# Mutating a helical minibinder against a Ktedonobacterales flavohemoprotein

A glutamate stands out at this site on the Ktedonobacterales flavohemoprotein, meeting both hydrophobic and polar side chains of the binder. Nearby lie a pair of tyrosines and a helical surface of glycines and nonpolar residues. The 70-residue minibinder engages this region mainly through its first helix. All structures and binding outcomes here are in silico predictions, based on a model's assessment of the interface rather than on measurement.

Target sequence: MNIALLKESFNMIAPRKEEFAHSFYERLFSYYPQTKHLFAQTDMRRQESSLMATLAVVVAGVERGDSLVPTLNTLGKRHSHYGAAPEHYPLVGGVLLETFHEYLGSQFTPAMQDAWSNAFELISNQMIEGTQKLN

Starting binder: SLVMKAGRYLALFDIHLKKAKTPAEARRAFEEALGYIRAILAKIRDPRDRRRVRRILRRARRMLEEWLRR

A model of the two together, with the target as the first chain:
């Protein structure tokens, strides 16, 4: 996982993080309406903040070499009560990458895209584990 | 998993096709997705997972073909 690319691209969106998170969920529901039911009982302002906190945790944890598993499981448990299905996570990942493209334009390089794709694999696996433990 | 990673690039390709206005844009999006998904396929050892990613590649090609017919 390329720490420098994650940090660089995250720092570029950080001044507009609330707008970025809002736009991500707007795009997700617009492109993939079937994902809406995962968030039917969700406070979306809180969910948007949770997304940005999760991305920040991943960047910080990768930078320090820390185990992210306990932190991501706790975060996933708090925000993934809604029975997220594994088939939805690739769609979520695609929309996340597209939102980076929209906000960073040409500054979002293919290398940055690959770095976030790998980071999202870690995030989604841990959030799925957190959701399954609630059942 | 590498299969889920390939699925993410298929979803990104789908979004880029939804936005494409010209055949050149659609083909460019396809070539980018193809590059990422083939690199993933090269890393997979499990024959079942390789078949799943090959199906994703075939789906990407069909999506381009369908877009071009419009």
């Amino acid at each position: 996982m390329n720490i420098a690319l994650l940090k660089e691209s995250f720092n570029m969106i950080a001044p507009r993080k609330e707008e970025f998170a809002h736009s991500f969920y707007e795009r997700l529901f617009s492109y993939y309406p079937q994902t809406k039911h995962l968030f039917a009982q969700t406070d979306m302002r809180r969910q948007e903040s949770s997304l940005m906190a999760t991305l920040a945790v991943v960047v910080a944890g990768v930078e320090r070499g820390d185990s992210l598993v306990p932190t991501l499981n706790t975060l996933g448990k708090r925000h993934s009560h809604y029975g997220a299905a594994p088939e939805h996570y690739p769609l979520v990942g695609g929309v996340l990458l597209e939102t980076f493209h929209e906000y960073l334009g040409s500054q979002f390089t293919p290398a940055m895209q690959d770095a976030w794709s790998n980071a999202f694999e870690l995030i989604s696996n841990q959030m799925i584990e957190g959701t399954q433990k609630l059942n | 998993s590498l299969v889920m990673k390939a699925g993410r690039y298929l979803a990104l390709f789908d979004i880029h096709l939804k936005k494409a206005k010209t055949p050149a844009e659609a083909r460019r999006a396809f070539e980018e997705a193809l590059g990422y998904i083939r690199a993933i396929l090269a890393k997979i050892r499990d024959p079942r997972d390789r078949r799943r990613v090959r199906r994703i590649l075939r789906r990407a090609r069909r999506m381009l073909e369908e877009w071009l017919r419009r």

Each mutant is made from, and compared with, the parent, meaning the best design so far.

## I15V

Binder I15, in helix 1, nestles among target Y31, Y32, V95 and that glutamate, E98. With valine here, the mutant underperforms in silico and has no reliably predicted pose. Valine keeps the branching but loses a carbon, which suggests that isoleucine's reach matters.

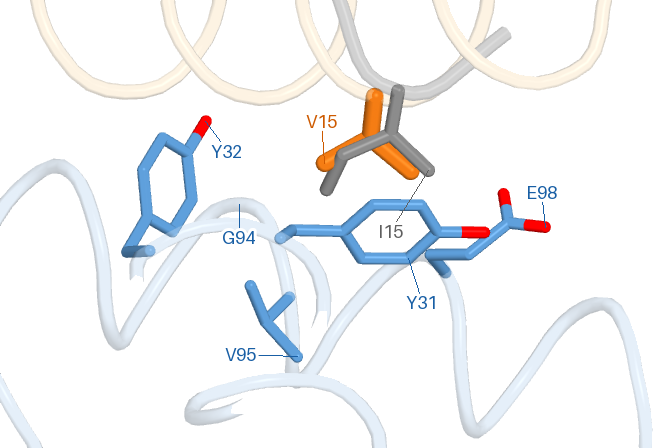
I15V, with the old side chain gray, the new one orange, and target Y31, Y32, V95 and E98 blue. Dashes in these pictures mark polar contacts in a single prediction; the text goes by what most predictions agree on, which may be fewer bonds.

## S1D and I15T

The binder's terminal S1 hydrogen-bonds through its backbone to target E121, while I15 lies against the target's tyrosine pair. Changing them to aspartate and threonine gives a mutant that underperforms in silico. Its placement is uncertain; lost packing at 15 or repulsion near E121 could be responsible.

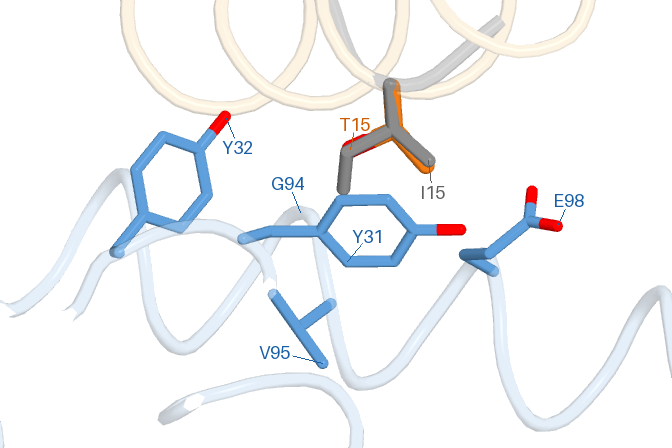
I15T, overlaid on the parent's pose, beside target Y31, Y32, V95 and E98.

## S1M and I15V

Methionine replaces binder S1 beside target E121, and valine replaces I15 beside target V95. The pair underperforms in silico, with no dependable binding geometry. The valine, already unfavorable alone, may be explanation enough.

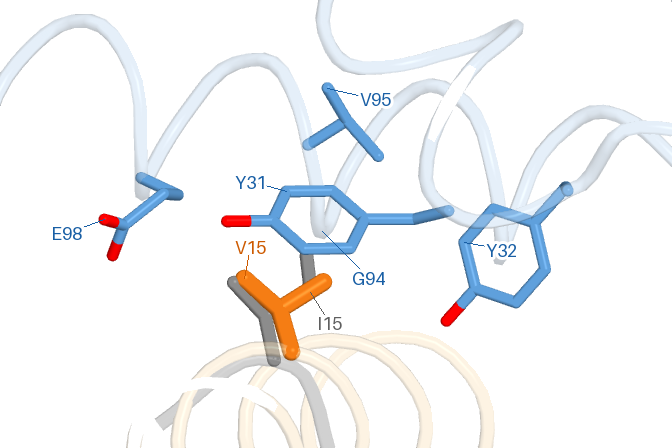
I15V among target Y31, Y32, G94, V95 and E98.

## H16F and Y36F

Binder H16 hydrogen-bonds to target E98, and Y36, on binder helix 2, both touches and hydrogen-bonds to target Q113. With phenylalanine at both positions, the design underperforms in silico. It cannot be placed confidently, perhaps because neither new ring can make the original hydrogen bond.

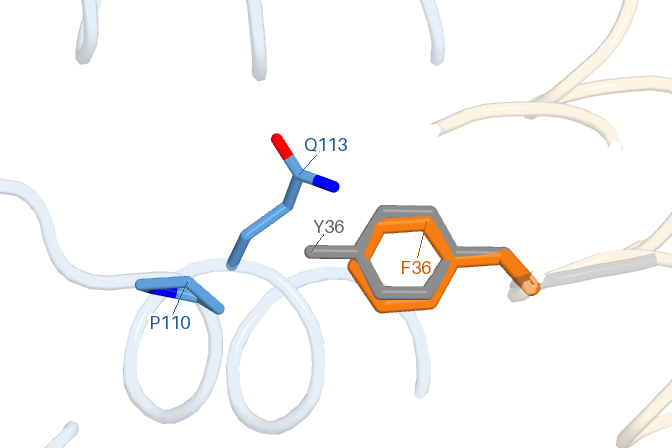
Y36F, overlaid on the parent's pose, near target P110 and Q113.

## L12N and H16L

These mutations make binder L12, which rests on target L97 and E98, polar, and make H16, a hydrogen-bond partner of E98, nonpolar. In silico, the mutant underperforms. No clear pose emerges, and either weaker packing or the missing hydrogen bond could be the cause.

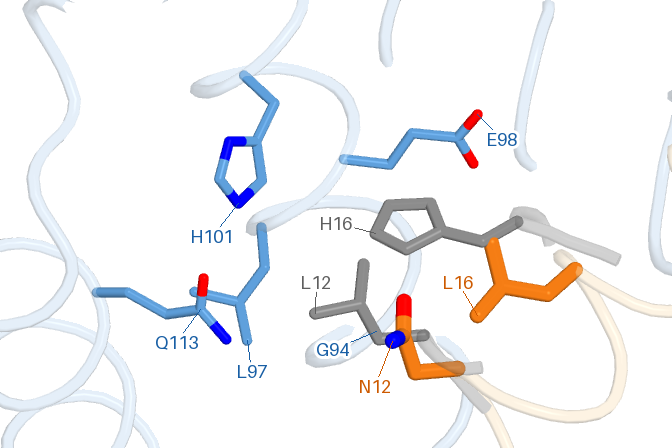
L12N and H16L facing target L97, E98 and H101.

## I15V and K19V

Binder K19 forms salt bridges with target E98 and E102, a helical turn beyond the packing of I15 against target Y31 and Y32. The double valine mutant underperforms in silico. Its contacts are unresolved, but it presumably adds lost charge pairing to the cost of shortening residue 15.

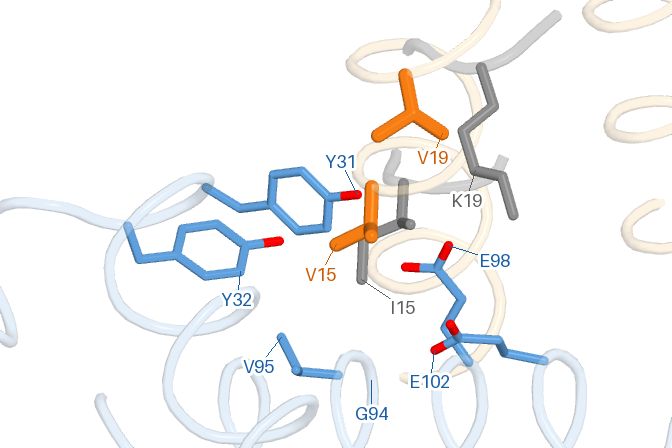
I15V and K19V with target Y31, Y32, E98 and E102.

## L12K and Y36H

Lysine takes the place of binder L12 against target L97 and E98, and histidine that of Y36 against target Q113. This combination underperforms in silico and yields no trustworthy pose. A charge may sit poorly beside L97, or the shorter ring may miss Q113.

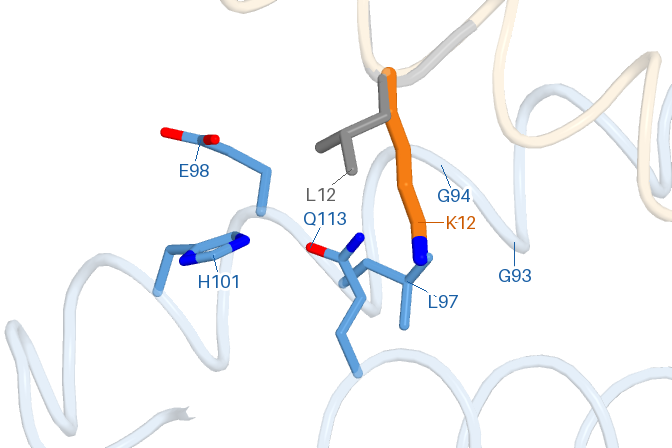
L12K, overlaid on the parent's pose, near target G94, L97 and E98.

## I15N

Asparagine puts an amide where binder I15 meets target Y31, Y32, V95 and E98. The single mutant underperforms in silico, leaving its position on the target in doubt. A short polar group probably fills this largely nonpolar patch poorly.

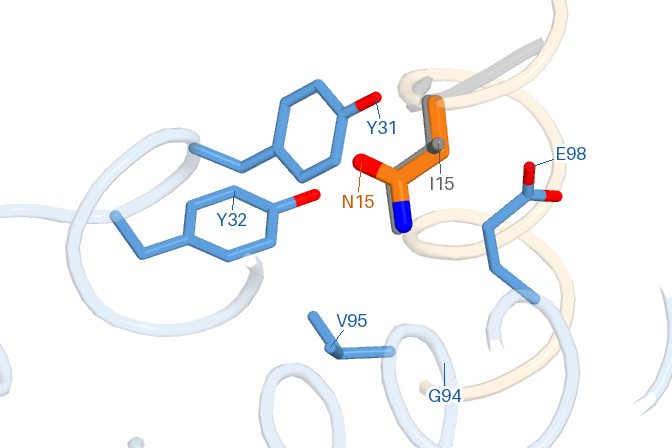
I15N, overlaid on the parent's pose, among target Y31, Y32, V95 and E98.

## H16R and R28K

Binder H16 hydrogen-bonds to target E98, whereas R28, in helix 2, has no lasting target contact. With arginine at 16 and lysine at 28, the mutant outperforms the starting design in silico and becomes the parent. R16 lies along target E98 and H101 and forms a salt bridge with E98. Since K28 also stays off the target, that charge pair is the likelier cause, though neither mutation is tested alone.

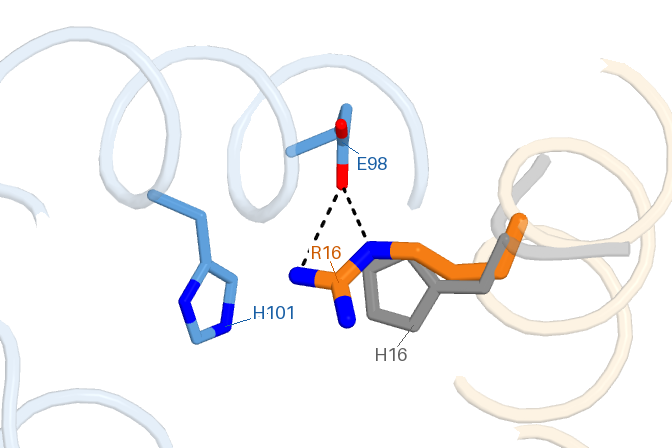
H16R beside target E98 and H101.

## K18R and R38E

Binder K18, which leans on target Y31, becomes arginine, and R38, in helix 2 without a steady target partner, becomes glutamate. The result outperforms the parent in silico, and both mutations carry forward. R18 keeps the Y31 packing and adds a hydrogen bond to its backbone, a good use of arginine's broad donor group. That bond may explain the gain, although E38, still out of steady contact, could act through overall charge.

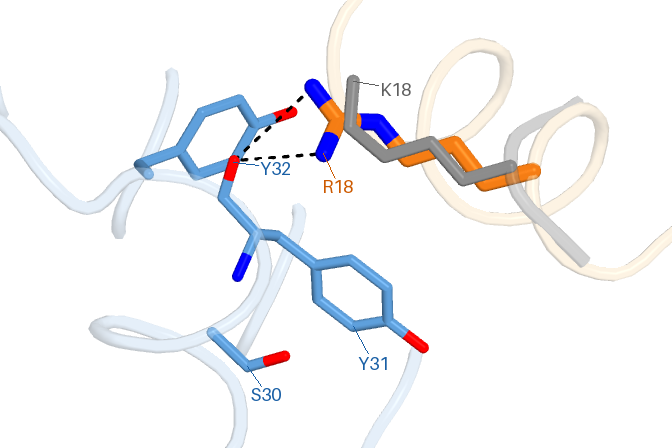
K18R next to target S30, Y31 and Y32.

## R8D

Binder R8, in helix 1, stretches across target P90, G93, F120 and E121, hydrogen-bonding to S117 and forming a salt bridge with E121. Reversing its charge produces a mutant that underperforms in silico. D8 retains only G93, although binder L2 gains a backbone hydrogen bond to E121. A carboxylate is probably ill suited to a nonpolar surface bordered by a glutamate.

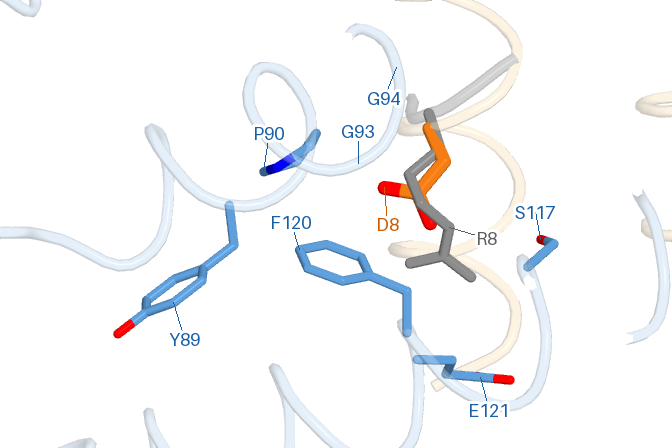
R8D with target P90, G93, S117, F120 and E121.

## I15M and K19R

Methionine replaces binder I15 at the target's tyrosine pair, while arginine replaces K19 opposite target E98 and E102. Against the parent, this mutant underperforms in silico. M15 keeps the old contacts and also reaches target R27 and G94, and binder M4 settles onto target P90. However, R19 loses the salt bridges and only grazes target Y31. That loss, or methionine's flexibility, may outweigh the wider packing.

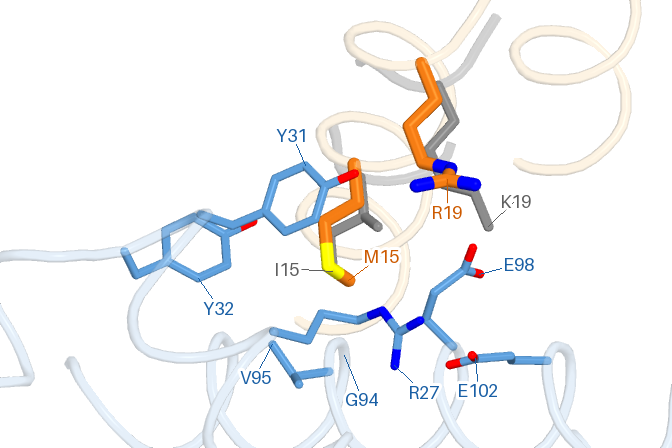
I15M and K19R with target R27, Y31, Y32, E98 and E102.

## M4W and I15Q

Binder M4, early in helix 1, only skims the target around P90, E121 and S124, while I15 sits against target Y31, Y32, V95 and E98. With tryptophan and glutamine in their places, the design underperforms by a wide margin in silico. No convincing pose remains. Crowding at 4 may compound the introduction of polarity at 15.

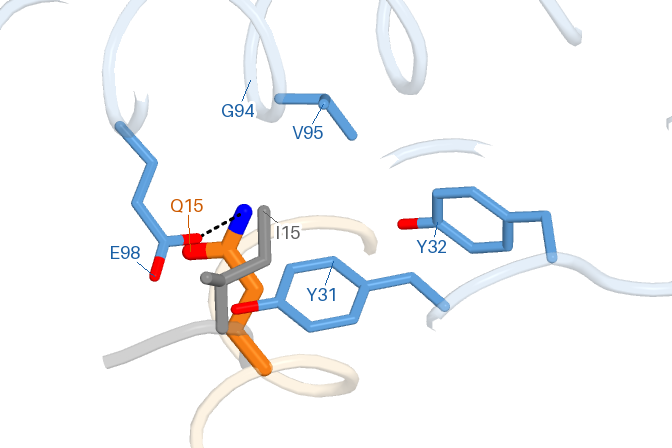
I15Q amid target Y31, Y32, V95 and E98.

## R8I

Isoleucine at binder position 8 removes arginine's salt bridge to target E121 and its hydrogen bonds to target S117. The mutant strongly outperforms the parent in silico and takes its place. I8 fits against target G93, L97 and F120, and binder M4 now rests on target P90, E121 and S124, while binder Y36 loses its packing against target Q113. A compact, uncharged residue plausibly suits the surface over glycine and leaves room for M4.

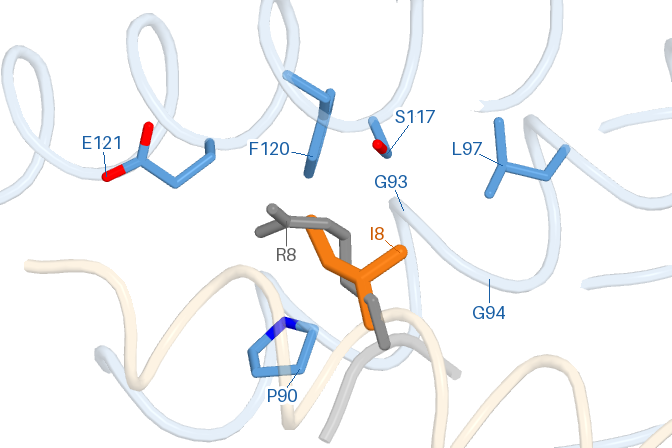
R8I with target G93, L97, S117, F120 and E121.

## L2Y and Y9L

In helix 1, binder L2 just brushes target E121, while Y9 lies against target Q113 and S117 and hydrogen-bonds to the latter. Swapping their identities gives a design that underperforms in silico. Y2 remains peripheral, L9 scarcely reaches Q113, and binder Y36 trades its Q113 hydrogen bond for packing. Losing the ring and hydroxyl at 9 seems the likelier cost.

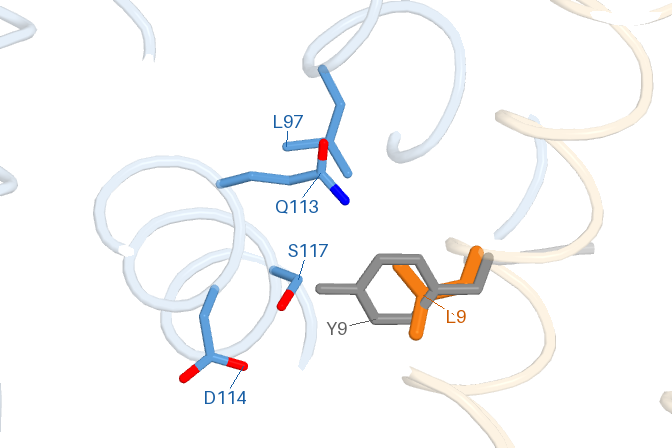
Y9L near target L97, Q113, D114 and S117.

## L12R and R16H

Binder L12, against target L97 and E98, becomes arginine, while R16, paired with E98 and now hydrogen-bonded to target H101, reverts to histidine. In silico, this mutant underperforms heavily. R12 contacts target G94 and L97, takes over the E98 salt bridge and hydrogen-bonds to target Q113, but H16 hardly meets E98. Leucine at 12 with the charge at 16 appears the better arrangement, though the two effects cannot be separated.

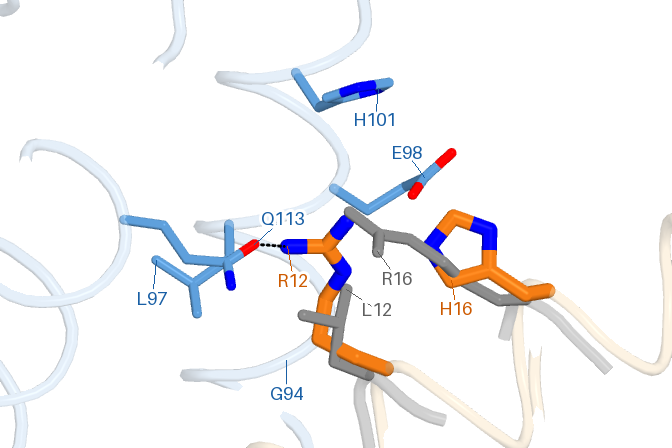
L12R and R16H with target G94, L97, E98, H101 and Q113.

## I8T and R48E

Threonine replaces binder I8, which contacts target G93, L97 and F120, and glutamate replaces R48, in helix 3 with no steady target contact. The mutant performs about level with the parent in silico, so the parent is retained. T8 touches only G93, and E48 stays off the target. Binder M4 loses target E121, while binder Y36 regains packing on target Q113. The contacts do not readily explain the tie. Unless R48E compensates, being compact and uncharged may matter more at 8 than reaching L97 and F120.

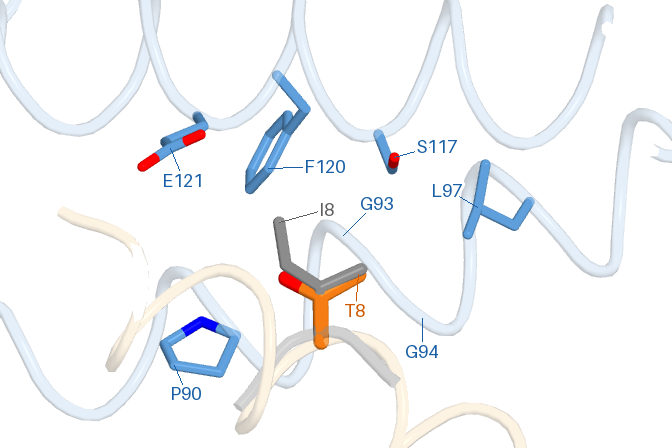
I8T with target G93, L97 and F120.

## The design carrying R8I, H16R, K18R, R28K and R38E

The best design overall is the parent established by R8I. It far outperforms the starting binder in silico, and its interface is predicted with confidence.

Final binder: SLVMKAGIYLALFDIRLRKAKTPAEARKAFEEALGYIEAILAKIRDPRDRRRVRRILRRARRMLEEWLRR

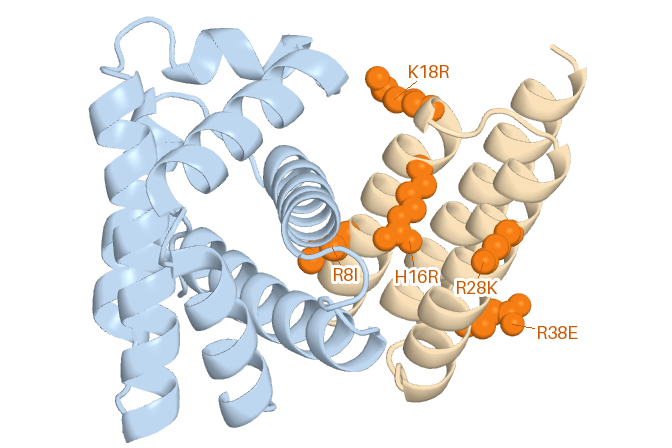
The final complex, with the target pale blue, the binder pale orange and the mutated side chains as orange spheres.

## What the predictions favor

The predictions favor a helix with an uncharged core at binder positions 8, 12 and 15. Position 8, over target G93, prefers a compact neutral residue to arginine or aspartate: isoleucine gives a large predicted gain on its own, and threonine appears tolerable. Position 15 favors isoleucine against target Y31, Y32 and V95. Valine and asparagine each underperform there alone, as do threonine, methionine and glutamine in combination. Leucine is the safest choice at 12, though its polar and charged replacements are tested only alongside other mutations.

Around that core, the favored design meets target E98 and E102 with binder R16 and K19, and the backbone of target Y31 with binder R18. It keeps binder Y9 and Y36 as hydrogen-bonding rings toward target S117 and Q113, and binder M4 against target P90. These preferences all rest on double mutants. Binder K5, paired with target D114, and binder A11 and D14, bonded to target Y32, persist but are untested. The predictions argue against charging the core, shortening residue 15 or removing the polar partners of target E98, and they show that added contacts need not mean better predicted binding.